# Mutating a nanobody against ribonuclease VapC

The target is the bacterial ribonuclease VapC: MSGLKYILDTNIIIGLLKANPTAIALAESVRLDLGECAISQITRMELLGCKGISEAEESSIHQFLACCVVLMIDETVECEAIRFRKHSSLKLPDAIIAATAQVHNLNLLSLDERLVSQYERAVKDNR

The starting design is a 125-residue nanobody: QVQLQESGGGLVQPGGSLRLSCAASGFTSSFSPMGWFRQAPGKEREFVAASISRIGLANYADSVKGRFTISTDNAKNTVYLQMNSLNSGDTAVYYCAALEVRPGENVRTSGYAYWGQGTQVTVSS

Predicted starting complex, target first:
Amino acid sequence: MSGLKYILDTNIIIGLLKANPTAIALAESVRLDLGECAISQITRMELLGCKGISEAEESSIHQFLACCVVLMIDETVECEAIRFRKHSSLKLPDAIIAATAQVHNLNLLSLDERLVSQYERAVKDNR
Amino acid sequence: QVQLQESGGGLVQPGGSLRLSCAASGFTSSFSPMGWFRQAPGKEREFVAASISRIGLANYADSVKGRFTISTDNAKNTVYLQMNSLNSGDTAVYYCAALEVRPGENVRTSGYAYWGQGTQVTVSS
């Protein structure tokens, strides 16, 4: 809880778990400390709800989640996600991640450059 | 049966460095968070750091960020804690621990299933 700086989306987490060079380089560029990382409840659902997930993959995801803070979708996050859906082209899961980042004042860390750009623009417009 | 053995503790002057090791045996999982805790006399045991052995990523307590680095040697089933810029507040018995991960567990707050015997670190001028 204390000292959270980043919210991670599904694709960077998968990238890190699979040792994707781009994901590793991004994590290194910010000297990523998982104790400063949050994960949305929706991201946990996406990771664990993957069709055909093996027991080993599921275990790896649980171990990763244990090192981070999982943030729940409460009424405040829900309200902001609705606003993002109304005023941007974000799909609902991305709107929830963006809302969570805004509510908790976190930097979005993602391999999806469009999501990062849309989030940054949306944060400026909501100020 | 999982067994954890710490080593590398000792007496060091303020500003000095030490490297702790924790050798693990009997593990059935190659992907378990391993952590370091410490306990000073009369105080509660506190979290220091934890790592996911295969990814090279870690979770650090605020009091040690920037000074301590956790790392692993998976071939030897060993986790290390490099401690730099030591001060008197770092004096404690340091314990290695392994987490049995279940849904909703967190490396900082969960009950760890396996513990080493501890190694003393003393920082004194």

Residues are numbered sequentially along each chain, not by an antibody scheme. All structures and binding outcomes here are predictions; none is measured.

The nanobody sits on a site of helices and loops. CDR1 meets the target's Ser60 and Gln63, while CDR2 covers its hydrophobic Leu16, Leu17, Leu34, Phe64 and Cys67. CDR3 lies along the target's His62, Gln63 and Ala66 through Cys68. From the framework, Tyr60 hydrogen-bonds to the target's Asp33, and Lys65 forms salt bridges with its Asp33 and Glu36.

Each mutant is made from, and compared with, the working design, meaning the best so far. Mutated positions always belong to the nanobody.

## 1. V107I

Val107 in CDR3 packs against the target's Ala66 and Cys67 and shares a backbone hydrogen bond with Ala66. Predicted affinity decreases sharply, and the mutant has no reliable pose. With the backbones so close, there may be no room for an extra carbon.

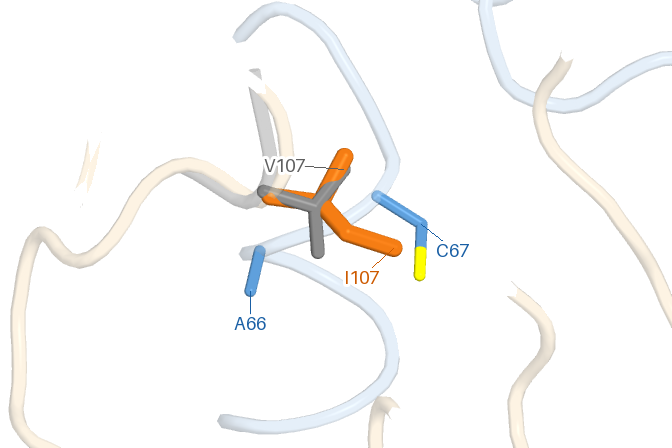
V107I beside the target's Ala66 and Cys67, with the old side chain gray, the new one orange and target residues blue. Throughout, dashed lines are the polar contacts of just the one model drawn; the text follows the consensus of the predictions, so the two can differ.

## 2. S29A/L57Y

Ser29 in CDR1 grazes the target's Gln63, and Leu57 in CDR2 rests on its Leu16 and Leu34. The pair is predicted to be strongly deleterious. The model cannot place this mutant confidently. Tyrosine may fit poorly between the target's leucines, though S29A could also contribute.

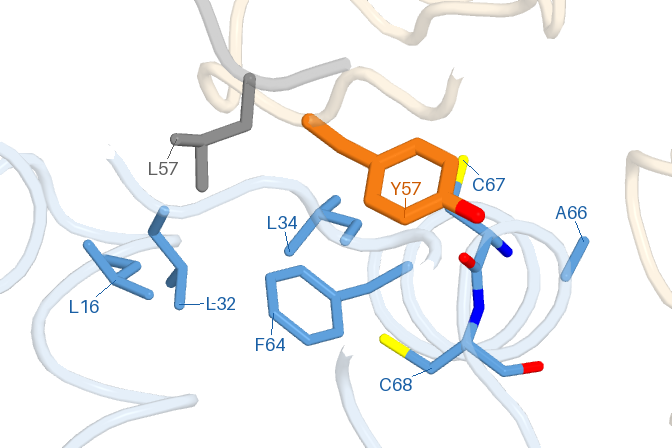
L57Y, overlaid on the earlier design's pose, near the target's Leu16, Leu34 and Phe64.

## 3. R108W

Arg108 in CDR3 only brushes the target's Gly35. By the model, the mutant is far less likely to bind. No dependable pose emerges. So light a contact does not explain the loss; perhaps arginine supports the loop in a way other side chains do not.

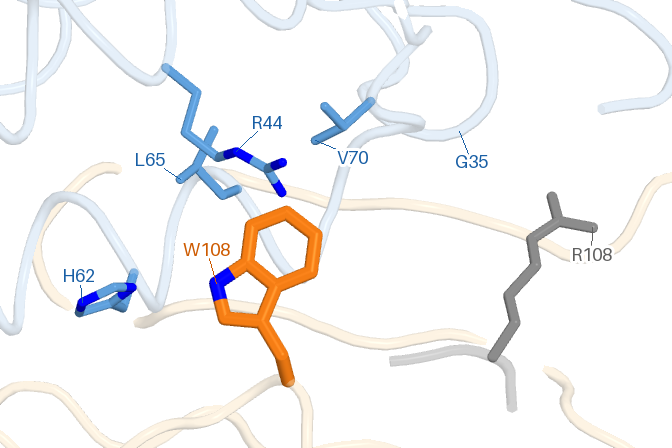
R108W, overlaid on the earlier design's pose, near the target's Gly35, Arg44 and His62.

## 4. V101R

Val101 in CDR3 lies against the target's His62 and Gln63. The mutant is far inferior by the score and finds no clear placement. A long, charged side chain probably suits this close spot on the helix poorly.

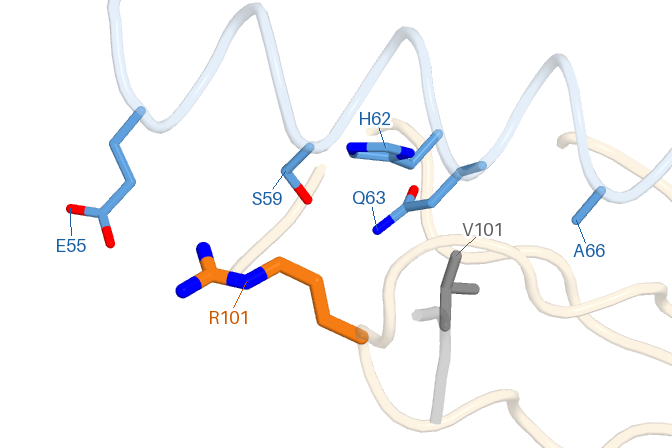
V101R near the target's His62, Gln63 and Ala66.

## 5. F31Y/V107L

Phe31 in CDR1 contacts the target's Ser60 and Gln63, hydrogen-bonding to the latter through its backbone. Val107 sits on the target's Ala66 and Cys67. Predicted affinity decreases steeply, leaving the pose uncertain. Crowding at 107 would agree with mutant 1, but the added hydroxyl at 31 cannot be excluded.

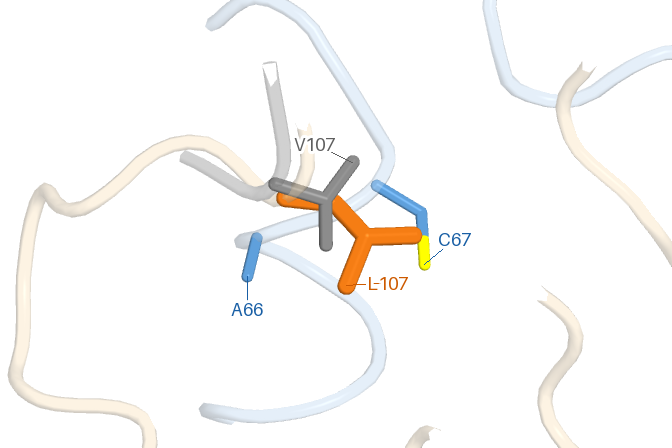
V107L beside the target's Ala66 and Cys67.

## 6. V101P/P103W

In CDR3, Val101 touches the target's His62 and Gln63, and Pro103 touches its His62. Predicted affinity increases, and this becomes the working design.

Pro101 keeps valine's partners and adds the target's Ala66. Trp103 reaches a new patch, the target's Arg44 and Leu48. An indole ring suits both an arginine's flat charged group and a leucine's hydrocarbon, while proline may steady the loop. Either mutation, or both, could supply the gain.

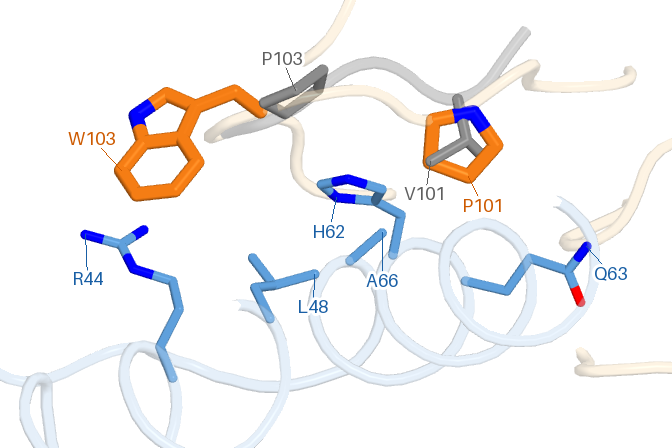
V101P/P103W with the target's Arg44, Leu48, His62, Gln63 and Ala66.

## 7. R102Y/V107I

Arg102 in CDR3 makes glancing contact with the target's His62, while Val107 packs on its Ala66 and Cys67. The combination is predicted to be highly deleterious, and no trustworthy pose results. V107I did as much alone in mutant 1, so little can be inferred about Tyr102.

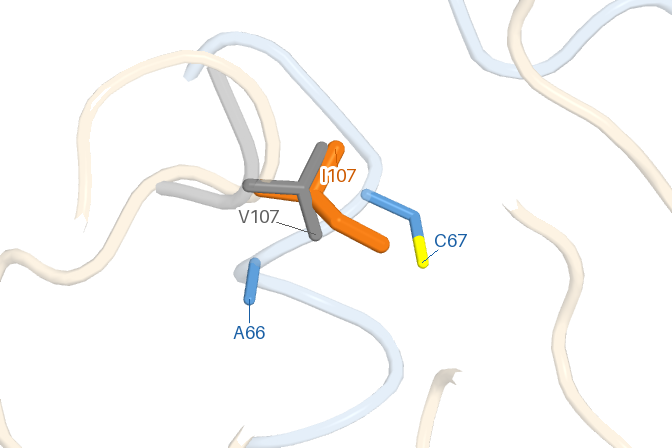
V107I next to the target's Ala66 and Cys67.

## 8. L57I

Leu57 nestles against the target's Leu16 and Leu34. By the score, its isomer is far inferior. Ile57 touches the same residues, so the contacts do not explain the drop. Branching nearer the backbone may worsen the fit or strain CDR2.

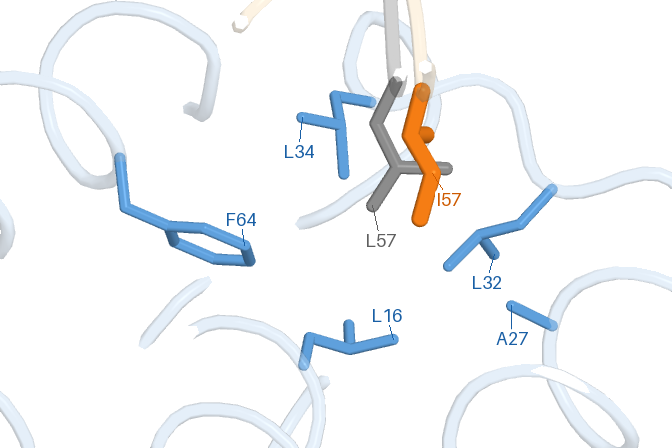
L57I among the target's Leu16, Leu32, Leu34 and Phe64.

## 9. R102H/R108Y

These CDR3 arginines skim the target, Arg102 at His62 and Arg108 at Gly35. The model finds the mutant much less likely to bind and offers no firm pose. Losing Arg108 may again matter, although losing Arg102 and two positive charges at once clouds the cause.

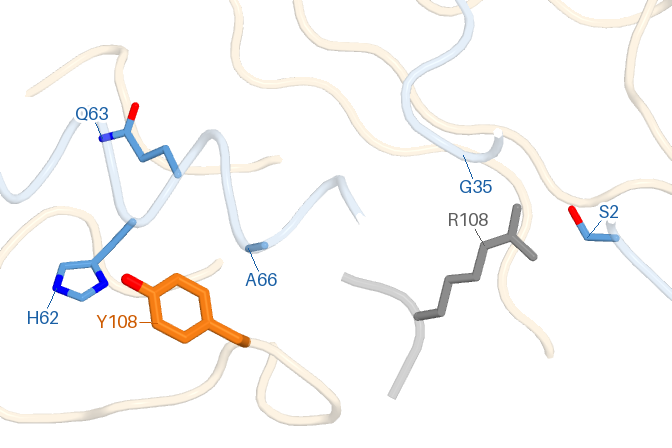
R108Y, overlaid on the earlier design's pose, near the target's Gly35, His62 and Ala66.

## 10. P33V

In the working design, Pro33 of CDR1 contacts the target's Gln63 and Cys67. The mutation is predicted to be beneficial and is carried forward.

Val33 keeps only Gln63, so added contact is not the explanation. Valine stays compact while freeing the backbone from proline's ring, which may let CDR1 settle better.

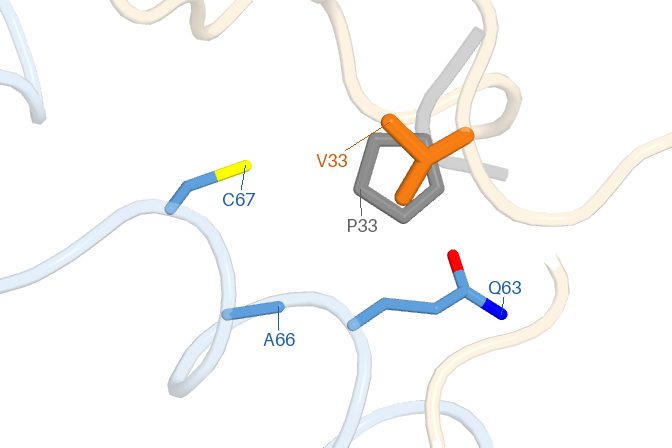
P33V near the target's Gln63, Ala66 and Cys67.

## 11. I52T/L57I

Ile52 in CDR2 now packs against the target's Gln63, Phe64 and Cys67, and Leu57 against its Leu16 and Leu34. There is a large decrease in predicted affinity.

Thr52 retains only Gln63, while Ile57 adds the target's Leu32. A smaller, polar residue at 52 plausibly covers the hydrophobic patch less well, but L57I was already costly alone.

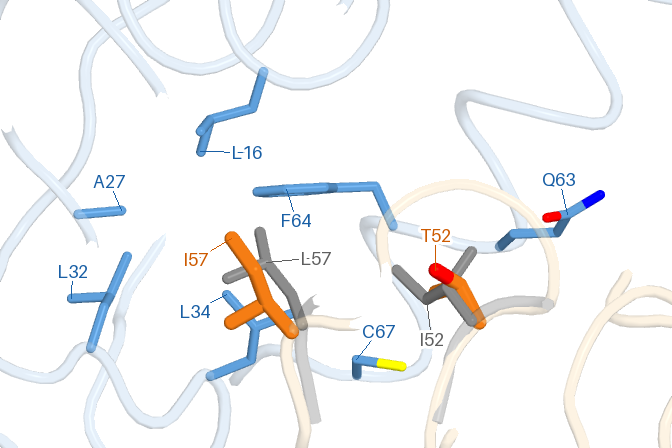
I52T/L57I with the target's Leu16, Leu32, Leu34, Gln63, Phe64 and Cys67.

## 12. A58R/R108T

Ala58 in CDR2 forms a backbone-to-backbone hydrogen bond with the target's Leu34, and Arg108 just reaches its Gly35. This mutant is far less likely to bind, by the model, and its pose is unresolved. Arginine at 58 might disturb the backbone pairing, or removing Arg108 may be enough.

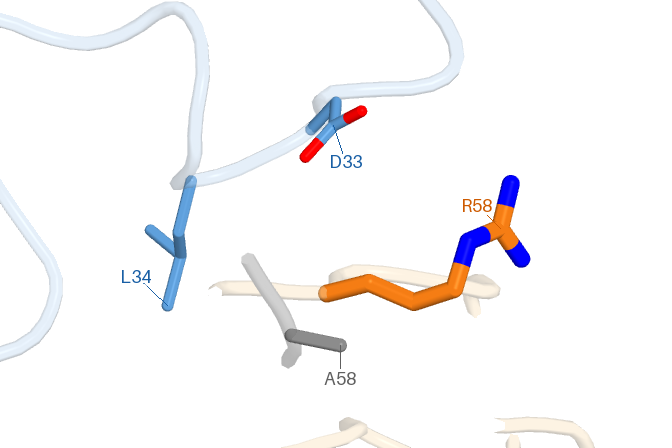
A58R beside the target's Asp33 and Leu34.

## 13. P101I/W103P

Pro101 rests on the target's His62, Gln63 and Ala66. Trp103 now spans its Arg44, Leu48 and His62. The mutant is markedly inferior by the score.

Ile101 loses Ala66, and Pro103 holds only His62. The contacts gained in mutant 6 vanish together, which supports their value without separating the two positions.

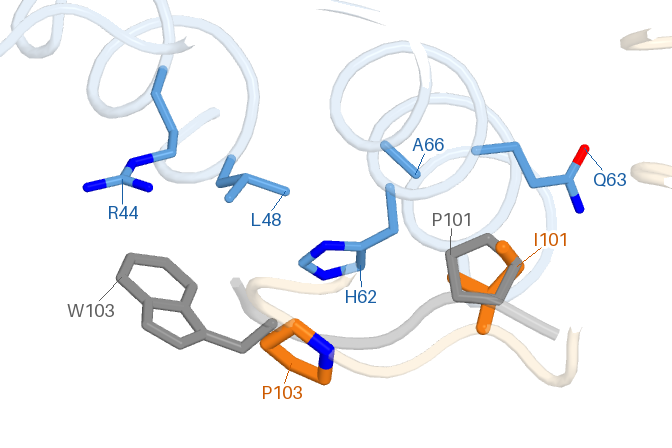
P101I/W103P with the target's Arg44, Leu48, His62, Gln63 and Ala66.

## 14. L57Y/V107L

Leu57 covers the target's Leu16 and Leu34, and Val107 its Ala66 and Cys67. Predicted affinity decreases greatly, with no convincing pose. Both positions seem sensitive to shape, and either replacement could be responsible.

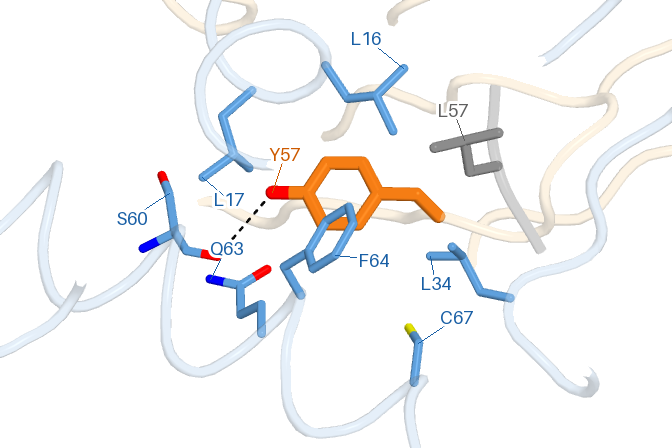
L57Y near the target's Leu16, Leu17, Leu34 and Phe64.

## 15. F31S/I55T

By now Phe31 has no consistent contact with the target, and Ile55 in CDR2 only grazes its Leu16, Leu17 and Phe64. The mutant is superior by the score and becomes the working design.

Ser31 makes a backbone hydrogen bond to the target's Gln63, and Thr55 lightly touches its Leu16 and Leu17. The nanobody's Leu57 also gains the target's Phe64. Trading underused hydrophobic side chains for small polar ones may let the loops seat better, though neither mutation is tested alone.

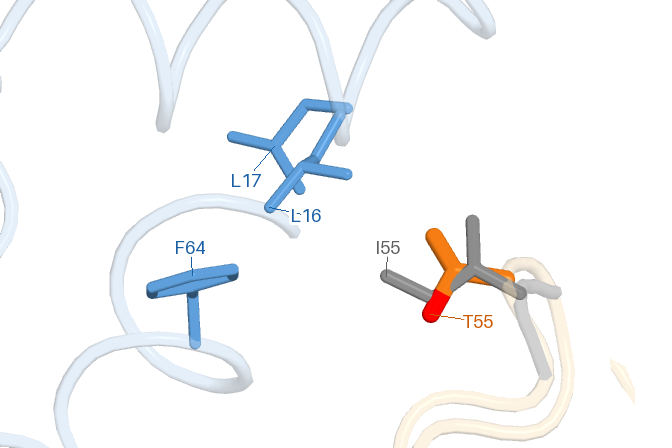
I55T near the target's Leu16, Leu17 and Phe64.

## 16. V33Y/W103E

Val33 leans on the target's Gln63, and Trp103 on its Arg44, Leu48 and His62. The pair is predicted to be severely deleterious, and the model settles on no pose. Glutamate could in principle pair with Arg44 but lacks the indole's broad surface, and tyrosine may crowd position 33. Their shares cannot be separated.

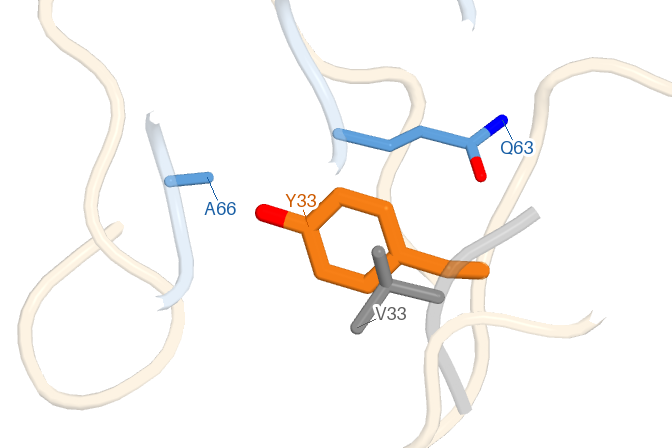
V33Y near the target's Gln63 and Ala66.

## The resulting design

The best design is mutant 15, carrying F31S/P33V/I55T/V101P/P103W. It is far superior to the start by the score, with a confidently predicted interface.

Its sequence is: QVQLQESGGGLVQPGGSLRLSCAASGFTSSSSVMGWFRQAPGKEREFVAASISRTGLANYADSVKGRFTISTDNAKNTVYLQMNSLNSGDTAVYYCAALEPRWGENVRTSGYAYWGQGTQVTVSS

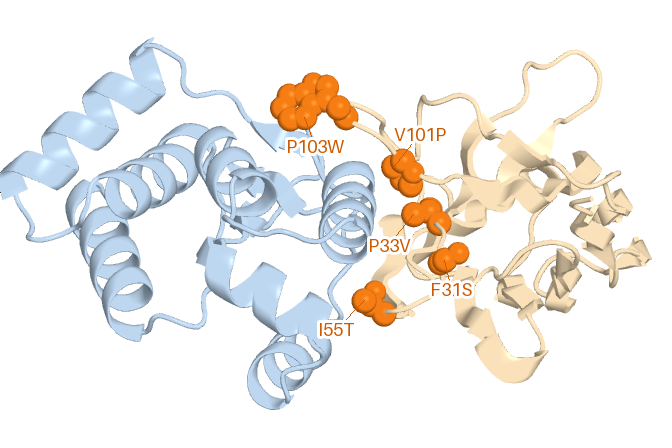
The final complex, with the target pale blue, the nanobody pale orange and the side chains that differ from the start as orange spheres.

## What VapC wants from a binder

The predictions favor closely fitted aliphatic side chains at the center. Ile52 and Leu57 cover the target's Phe64, with Ile52 also on Cys67 and Leu57 on Leu16 and Leu34. Val107 fits against the target's Ala66 and Cys67. Even isoleucine is disfavored at 57 and 107.

Along the target's His62 and Gln63, the model prefers compact residues, Val33 and Pro101. The one bulky addition it favors is Trp103, introduced together with Pro101 and reaching the target's Arg44 and Leu48. At the edge, small polar Ser31 and Thr55 are favored as a pair.

Hydrogen bonds to the target's backbone persist from Ala58 to Leu34, Asn59 to Cys67, Asn106 to Ala66 and Cys68, and Val107 to Ala66. Framework Tyr60 and Lys65 meet the target's acidic Asp33 and Glu36, though their contribution is untested.

The predictions argue against arginine at 101, enlarging 107, reshaping 57 and replacing Arg108, which appears to matter despite its faint contact.